The target was a bacterial HotDog ACOT-type domain-containing protein: MEYGTQRMVMYPHLNAAGILFGGVTLSWIVEDAIIFATNMLETNKIAAVKMSEVSFQSAANIGDILLSGVELVRTGTTSITVKCELRNKTTDKVLVQVDEIIIVALDFNKQPTKHKFAK

The starting design was a 70-residue minibinder: GLNPFEQFLKRVTERILGKEVPDEVVMEFAEFIDEVAMKAINGELPKDKPYDMKDLAKEFLKKRAEERNN

Backbone model:
Amino acid sequence: MEYGTQRMVMYPHLNAAGILFGGVTLSWIVEDAIIFATNMLETNKIAAVKMSEVSFQSAANIGDILLSGVELVRTGTTSITVKCELRNKTTDKVLVQVDEIIIVALDFNKQPTKHKFAK
Amino acid sequence: GLNPFEQFLKRVTERILGKEVPDEVVMEFAEFIDEVAMKAINGELPKDKPYDMKDLAKEFLKKRAEERNN
């Protein structure tokens, strides 16, 4: 797992219960997966098409420092699959783990296309 | 505009319904996901049971349809 992106939990990120909004956590995971795929495939014409094995494990509070990790799992003809997690550095706990995000490379008609590492 | 996660939510819901979905509905789905996450963290749902986002989308759309038809 490659960890690089860090974020601080701020007031706009909190839900009504005063803890980090679940949608914000998944937003950051997808953003980081997309960044990984963009850099690897050398194109931003890509889209996330599947997200599975999503596990909500712990909460985060204002001021917590989060560390995002991404790992390449497999490479297809038009797609790559990554595994992601969002880890709380402050509490040393995993917030959310997503074992499968499938990202597809797209042509100018927004149809799946072979990417640089196609097998 | 929608961020990449919200764009993903839009694609999933549109695929299930077979038609375009307003961004407002996508934001409602994000709220539903927060409710699921909160329940999982608080021990009200099985903590180690992973989710497929397609299944969550189906559950959200079913619940939404029931509320709008009442």

The site combined a target helix, a strand running from Ala47 to Phe56, and neighboring loops. The binder's first helix laid Phe5 and Phe8 across the helix and strand, while its second reached the loops. The backbone of binder Tyr51 and Met53 hydrogen-bonded to the target strand.

All structures and binding changes here were computed, and none was confirmed by measurement. Each trial was compared with the template, meaning the best design up to that point.

## Trial 1: R15Q

With R15Q, the binder was predicted to hold the target about as firmly. Arg15, in the binder's first helix, had only grazed target Val49, and glutamine made no lasting contact. There was apparently little to lose, and the template stayed.

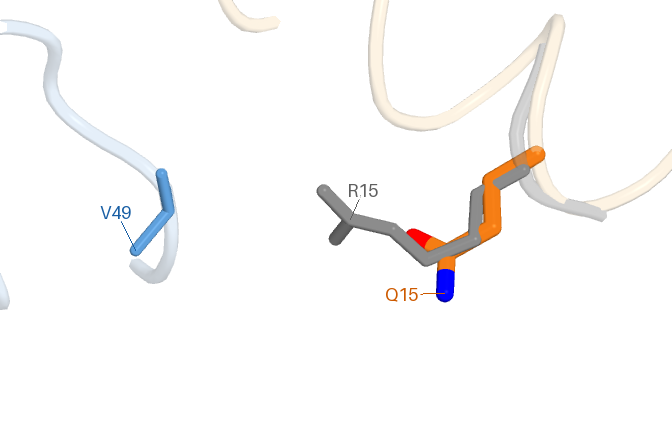
R15Q near target Val49, with the old side chain in gray, the new one in orange and target residues in blue. In every panel, a dashed line is a polar contact in that particular model; the text goes by what most predictions agree on, which may be fewer bonds.

## Trial 2: F8N and Y51N

F8N with Y51N was strongly unfavorable for predicted binding. Binder Phe8 had covered target Ala48 through Met51, whereas asparagine merely brushed Ser27 and Glu31 in a shifted pose. Binder Asn51 hydrogen-bonded to target Glu53 and Val54 but lost tyrosine's packing on Phe56. Removing aromatic surface probably hurt, though neither mutation could be blamed alone. Both were discarded.

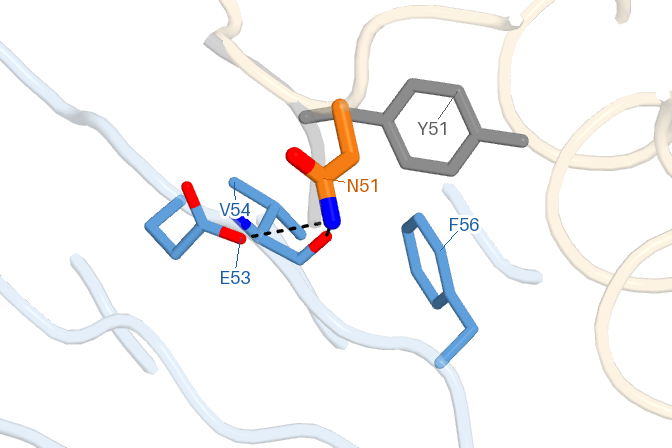
Y51N with target Glu53, Val54 and Phe56.

## Trial 3: Y51F and M53H

For Y51F and M53H, the predicted outcome was a loss of affinity. Binder Phe51 kept the backbone bonds and still lay against target Phe56. His53, in the binder's third helix, added a hydrogen bond to the backbone of target Met51 but gave up methionine's contact with Val54. A polar ring may have suited this greasy spot poorly, although the mutations were not separated. Neither was kept.

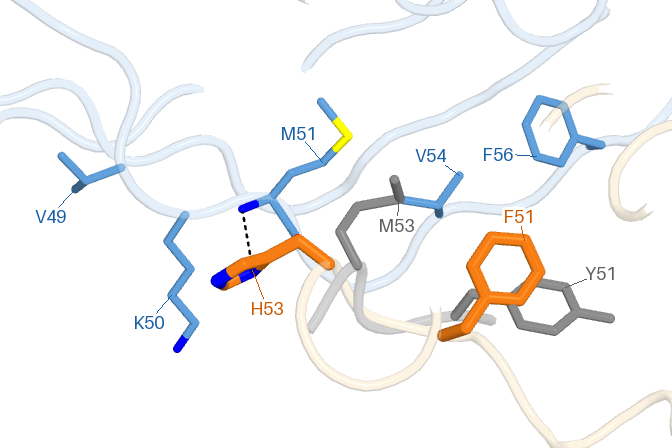
Y51F and M53H with target Val49, Lys50, Met51, Val54 and Phe56.

## Trial 4: V36K and K49L

Following V36K and K49L, the binder was expected to bind more weakly. Lysine at binder position 36 lost valine's faint touch on target Phe56, while leucine at loop position 49 gained one on Val54. These marginal changes explained little. Elsewhere, binder Asp34 lost its hydrogen bond and packing with target Asn15, which may have mattered more. The pair was dropped.

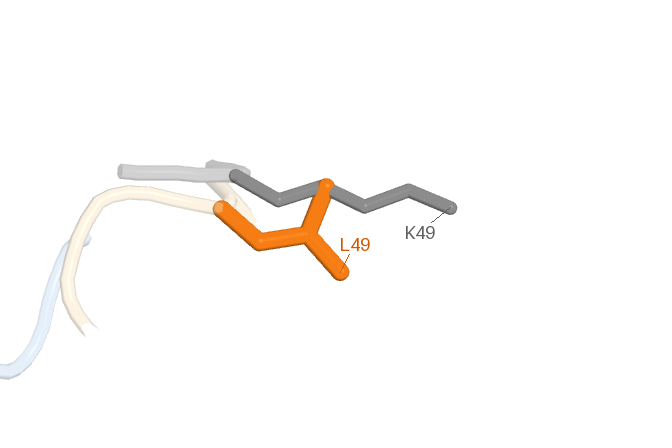
K49L, with no target residue close enough to be drawn.

## Trial 5: D34R

With D34R, the modelled binder held the target far less firmly. Asp34, in the binder's second helix, had hydrogen-bonded to target Asn15 and the backbone of Gly22. Arginine kept only the packing against Phe21. A short carboxylate can accept hydrogen bonds that a long, positive donor cannot, which likely explained the loss. Aspartate stayed.

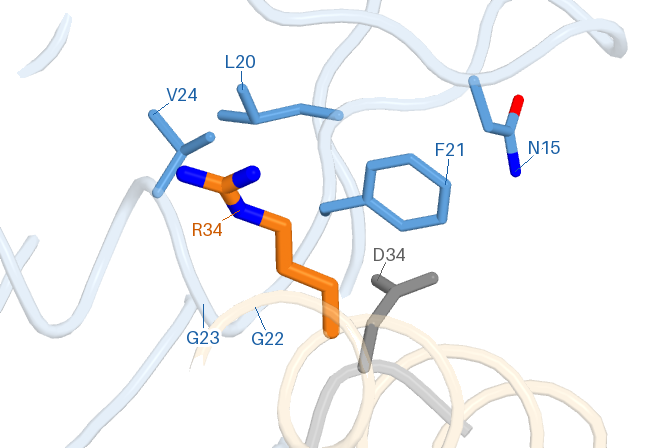
D34R with target Asn15 and Leu20 through Val24.

## Trial 6: I33F and D52E

I33F with D52E was computed to be highly unfavorable. Binder Ile33 had skimmed target Leu26 and Phe56, while phenylalanine pressed against both, plus Gly22 and Gly23. Binder Glu52 added a hydrogen bond to target Ser52, but brought its negative charge close to target Glu53. Crowding, repulsion or both could have outweighed the extra contacts. The template was unchanged.

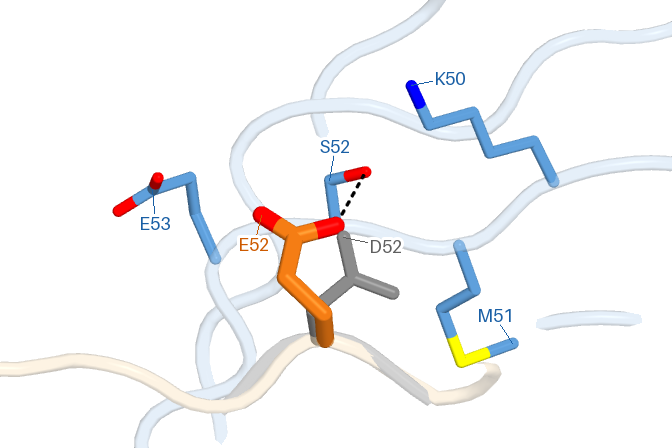
D52E with target Lys50, Met51, Ser52 and Glu53.

## Trial 7: M53K

The prediction for M53K was a large loss of affinity. Binder Met53 had nestled against target Met51 and Val54 and made a backbone bond to the former. Lysine lost all of this, only grazing target Glu53 through Ser55 as the pose shifted. This hydrophobic patch probably could not accommodate a charge, consistent with the setback in the histidine trial. Methionine was retained.

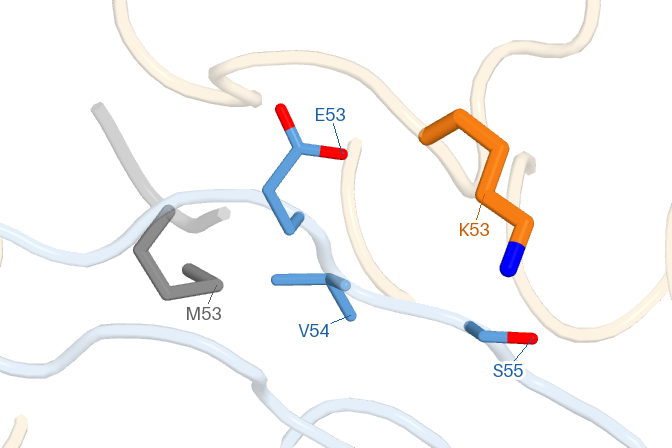
M53K with target Glu53, Val54 and Ser55, the old binder laid onto the new pose.

## Trial 8: F8Y

Following F8Y, predicted binding was about as strong as before. The binder's ring still covered target Val49, Lys50 and Met51, trading contact with Ala48 for a hydrogen bond to the Met51 backbone. The aromatic ring seemed to be what counted, and the template kept phenylalanine.

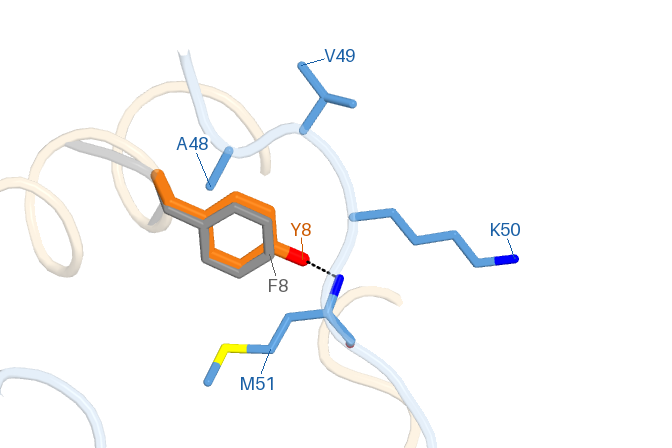
F8Y with target Ala48, Val49, Lys50 and Met51.

## Trial 9: I41H

With I41H, the binder was expected to hold on just about as firmly. At this position in its second helix, histidine rested on target Ser58 and Ala59, as isoleucine had. That loop apparently tolerated a more polar partner without rewarding it, so isoleucine stayed.

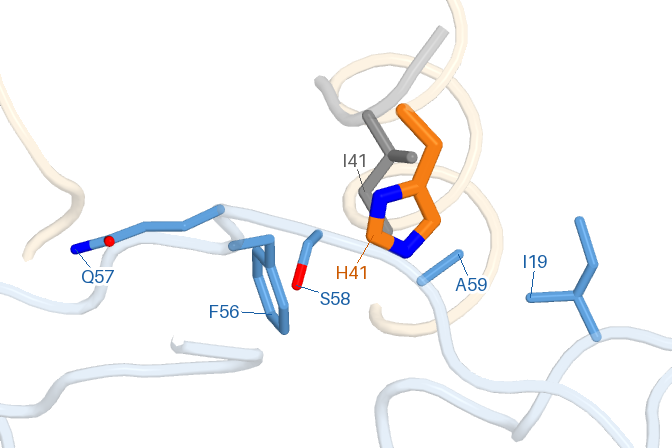
I41H with target Ile19 and Phe56 through Ala59.

## Trial 10: P50K

P50K was favorable for predicted binding. Pro50, in a binder loop, had sat against target Glu53 and Val54. Lysine kept the Glu53 contact and formed a salt bridge with target Asp99, while binder Tyr51 took up packing on Val54. A positive charge beside two acidic residues plausibly supplied the gain. This design became the template.

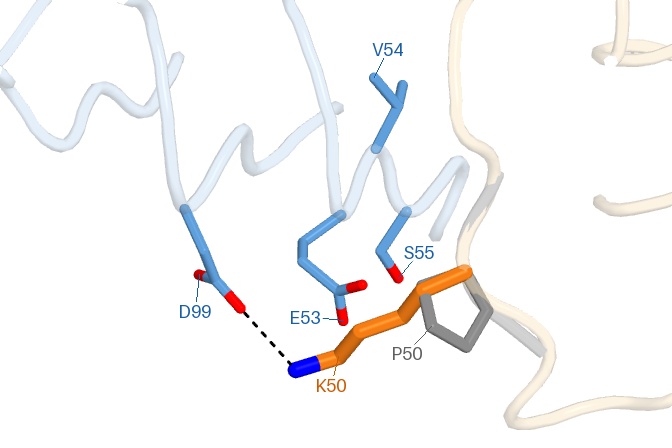
P50K with target Glu53, Val54, Ser55 and Asp99.

## Trial 11: I33L

For I33L, the predicted outcome was essentially no change in affinity. Leucine brushed only target Leu26, where isoleucine had also grazed Phe56. Binder Phe5 gained contact with target Gly23, and binder Asn3 lost a hydrogen bond to Ser27. The two similarly sized side chains seemed interchangeable, and the template stood.

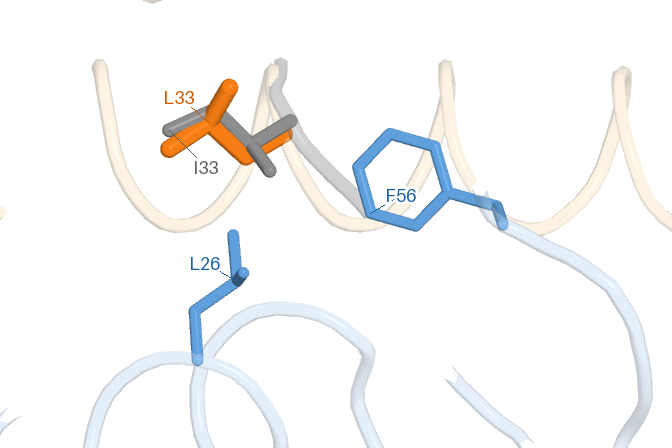
I33L with target Leu26 and Phe56.

## Trial 12: I41H

Following I41H, now on the Lys50 template, modelled binding was about as strong as before. Histidine kept target Ser58 and Ala59 but lacked the Phe56 contact that isoleucine made in this template. Binder Val36 picked up Phe56, perhaps compensating. The mutation was not adopted.

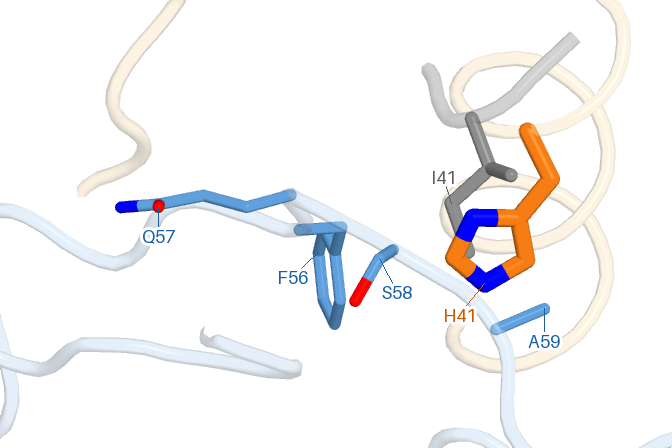
I41H with target Phe56, Gln57, Ser58 and Ala59.

## Trial 13: A37M

With A37M, the binder was predicted to hold the target more firmly. Ala37, in the binder's second helix, had reached only target Phe56, whereas methionine also reached Phe21 and Gly22. Binder Met38 gained target Ala17, though Ile41 lost Phe56. The flexible, nonpolar chain probably filled space that alanine had left empty. A37M joined P50K in the template.

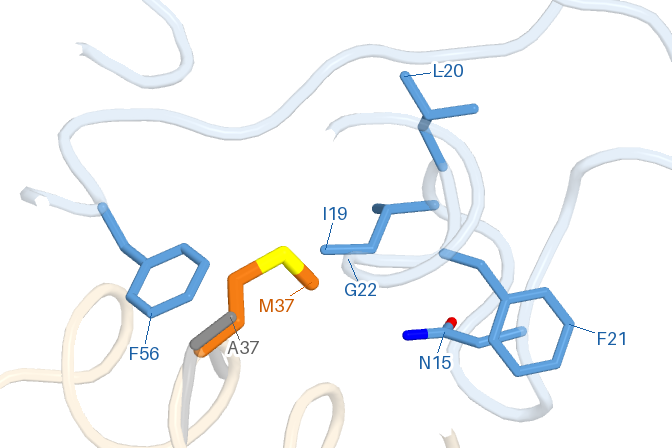
A37M with target Asn15, Ile19, Leu20, Phe21, Gly22 and Phe56.

## Trial 14: I41L

I41L had no appreciable effect on computed binding. Leucine added target Gln57 to isoleucine's contacts with Ser58 and Ala59. As with histidine, this binder position appeared permissive, and the template was left alone.

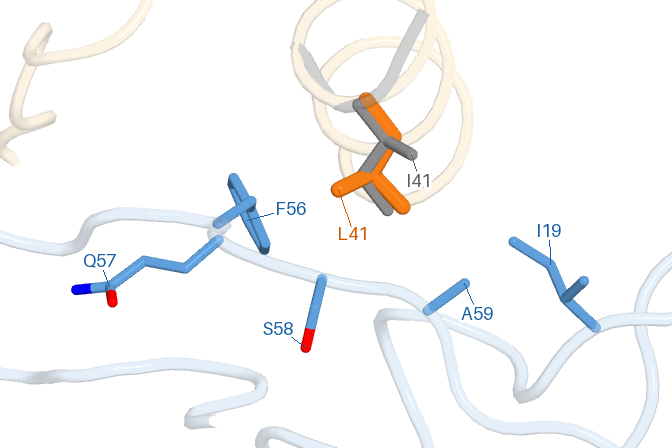
I41L with target Ile19 and Phe56 through Ala59.

## Trial 15: K50R

The prediction for K50R was little change in affinity. Arginine reproduced both the binder lysine's packing on target Glu53 and its salt bridge to Asp99. This suggested that either long, positive side chain would serve. Lysine remained.

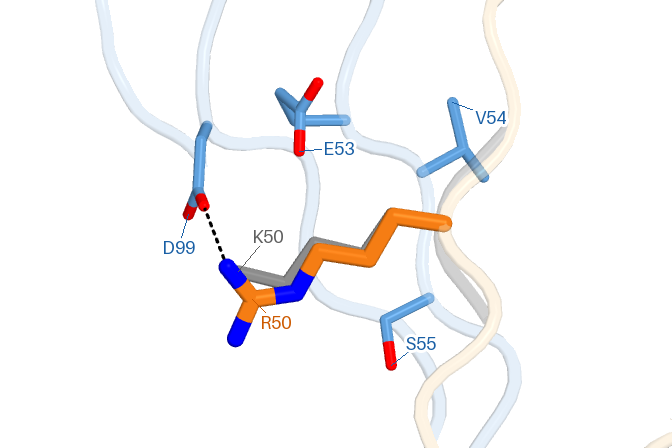
K50R with target Glu53, Val54, Ser55 and Asp99.

## Trial 16: P4A and F29M

Following P4A and F29M, the binder was expected to bind more strongly. Pro4, at the start of its first helix, had grazed target Val30 and Ile34. Alanine settled against Val30 and made a backbone hydrogen bond to Ser27, plausibly through the amide hydrogen that proline lacks. Binder Asn3 lost its own bond to Ser27, while Ala40 and Ile41 gained contact with target Phe56. Neither residue at binder position 29 made steady target contact, but an indirect contribution remained possible. Both mutations were kept.

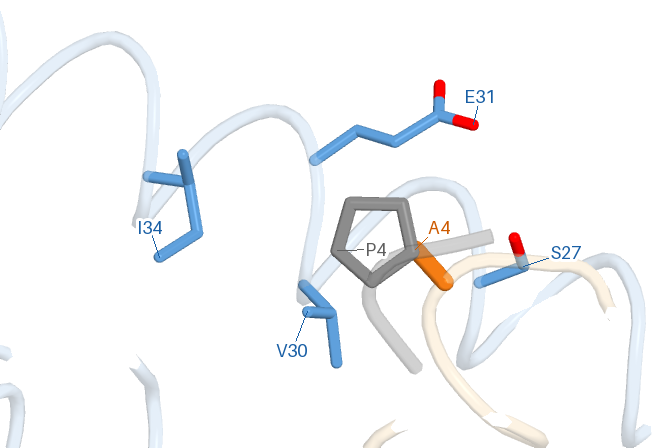
P4A with target Ser27, Val30, Glu31 and Ile34.

## The final design

The best design overall carried P4A, F29M, A37M and P50K. It had a confidently modelled interface and was predicted to bind far better than the start: GLNAFEQFLKRVTERILGKEVPDEVVMEMAEFIDEVMMKAINGELPKDKKYDMKDLAKEFLKKRAEERNN

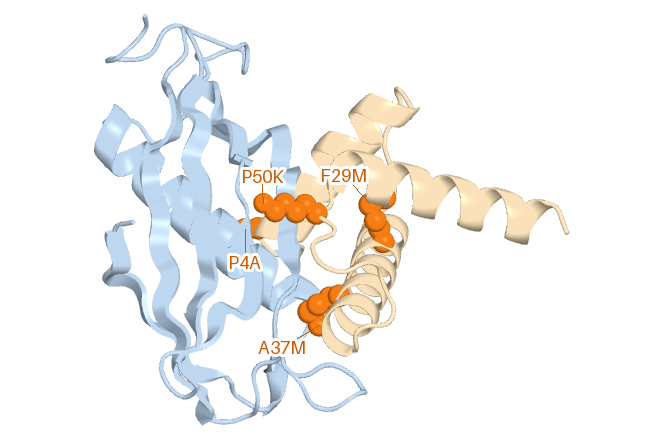
The final complex, with the target in pale blue, the binder in pale orange and side chains that differ from the start as orange spheres.

## What this target wants

The predictions favor a hydrophobic core built along the target strand: an aromatic ring at binder position 8, methionine at 53 against target Met51 and Val54, and Tyr51 over Phe56, with the backbone pairing intact. Binder Phe5 covered the neighboring target helix, though it was never varied. Methionine at binder position 37 suits the space by target Gly22 and Phe56.

Around that core, they favor binder Asp34 for target Asn15 and Gly22, and lysine or arginine at binder position 50 for target Asp99. A free backbone amide at binder position 4 looks useful, though it was only tested alongside F29M. Binder positions 15 and 41 tolerated the changes tried.

The clearest things to avoid are arginine at binder position 34 and lysine at 53. Paired mutations also caution against small polar replacements for the aromatics at binder positions 8 and 51, a bulky ring at 33, and an acidic side chain reaching toward target Glu53.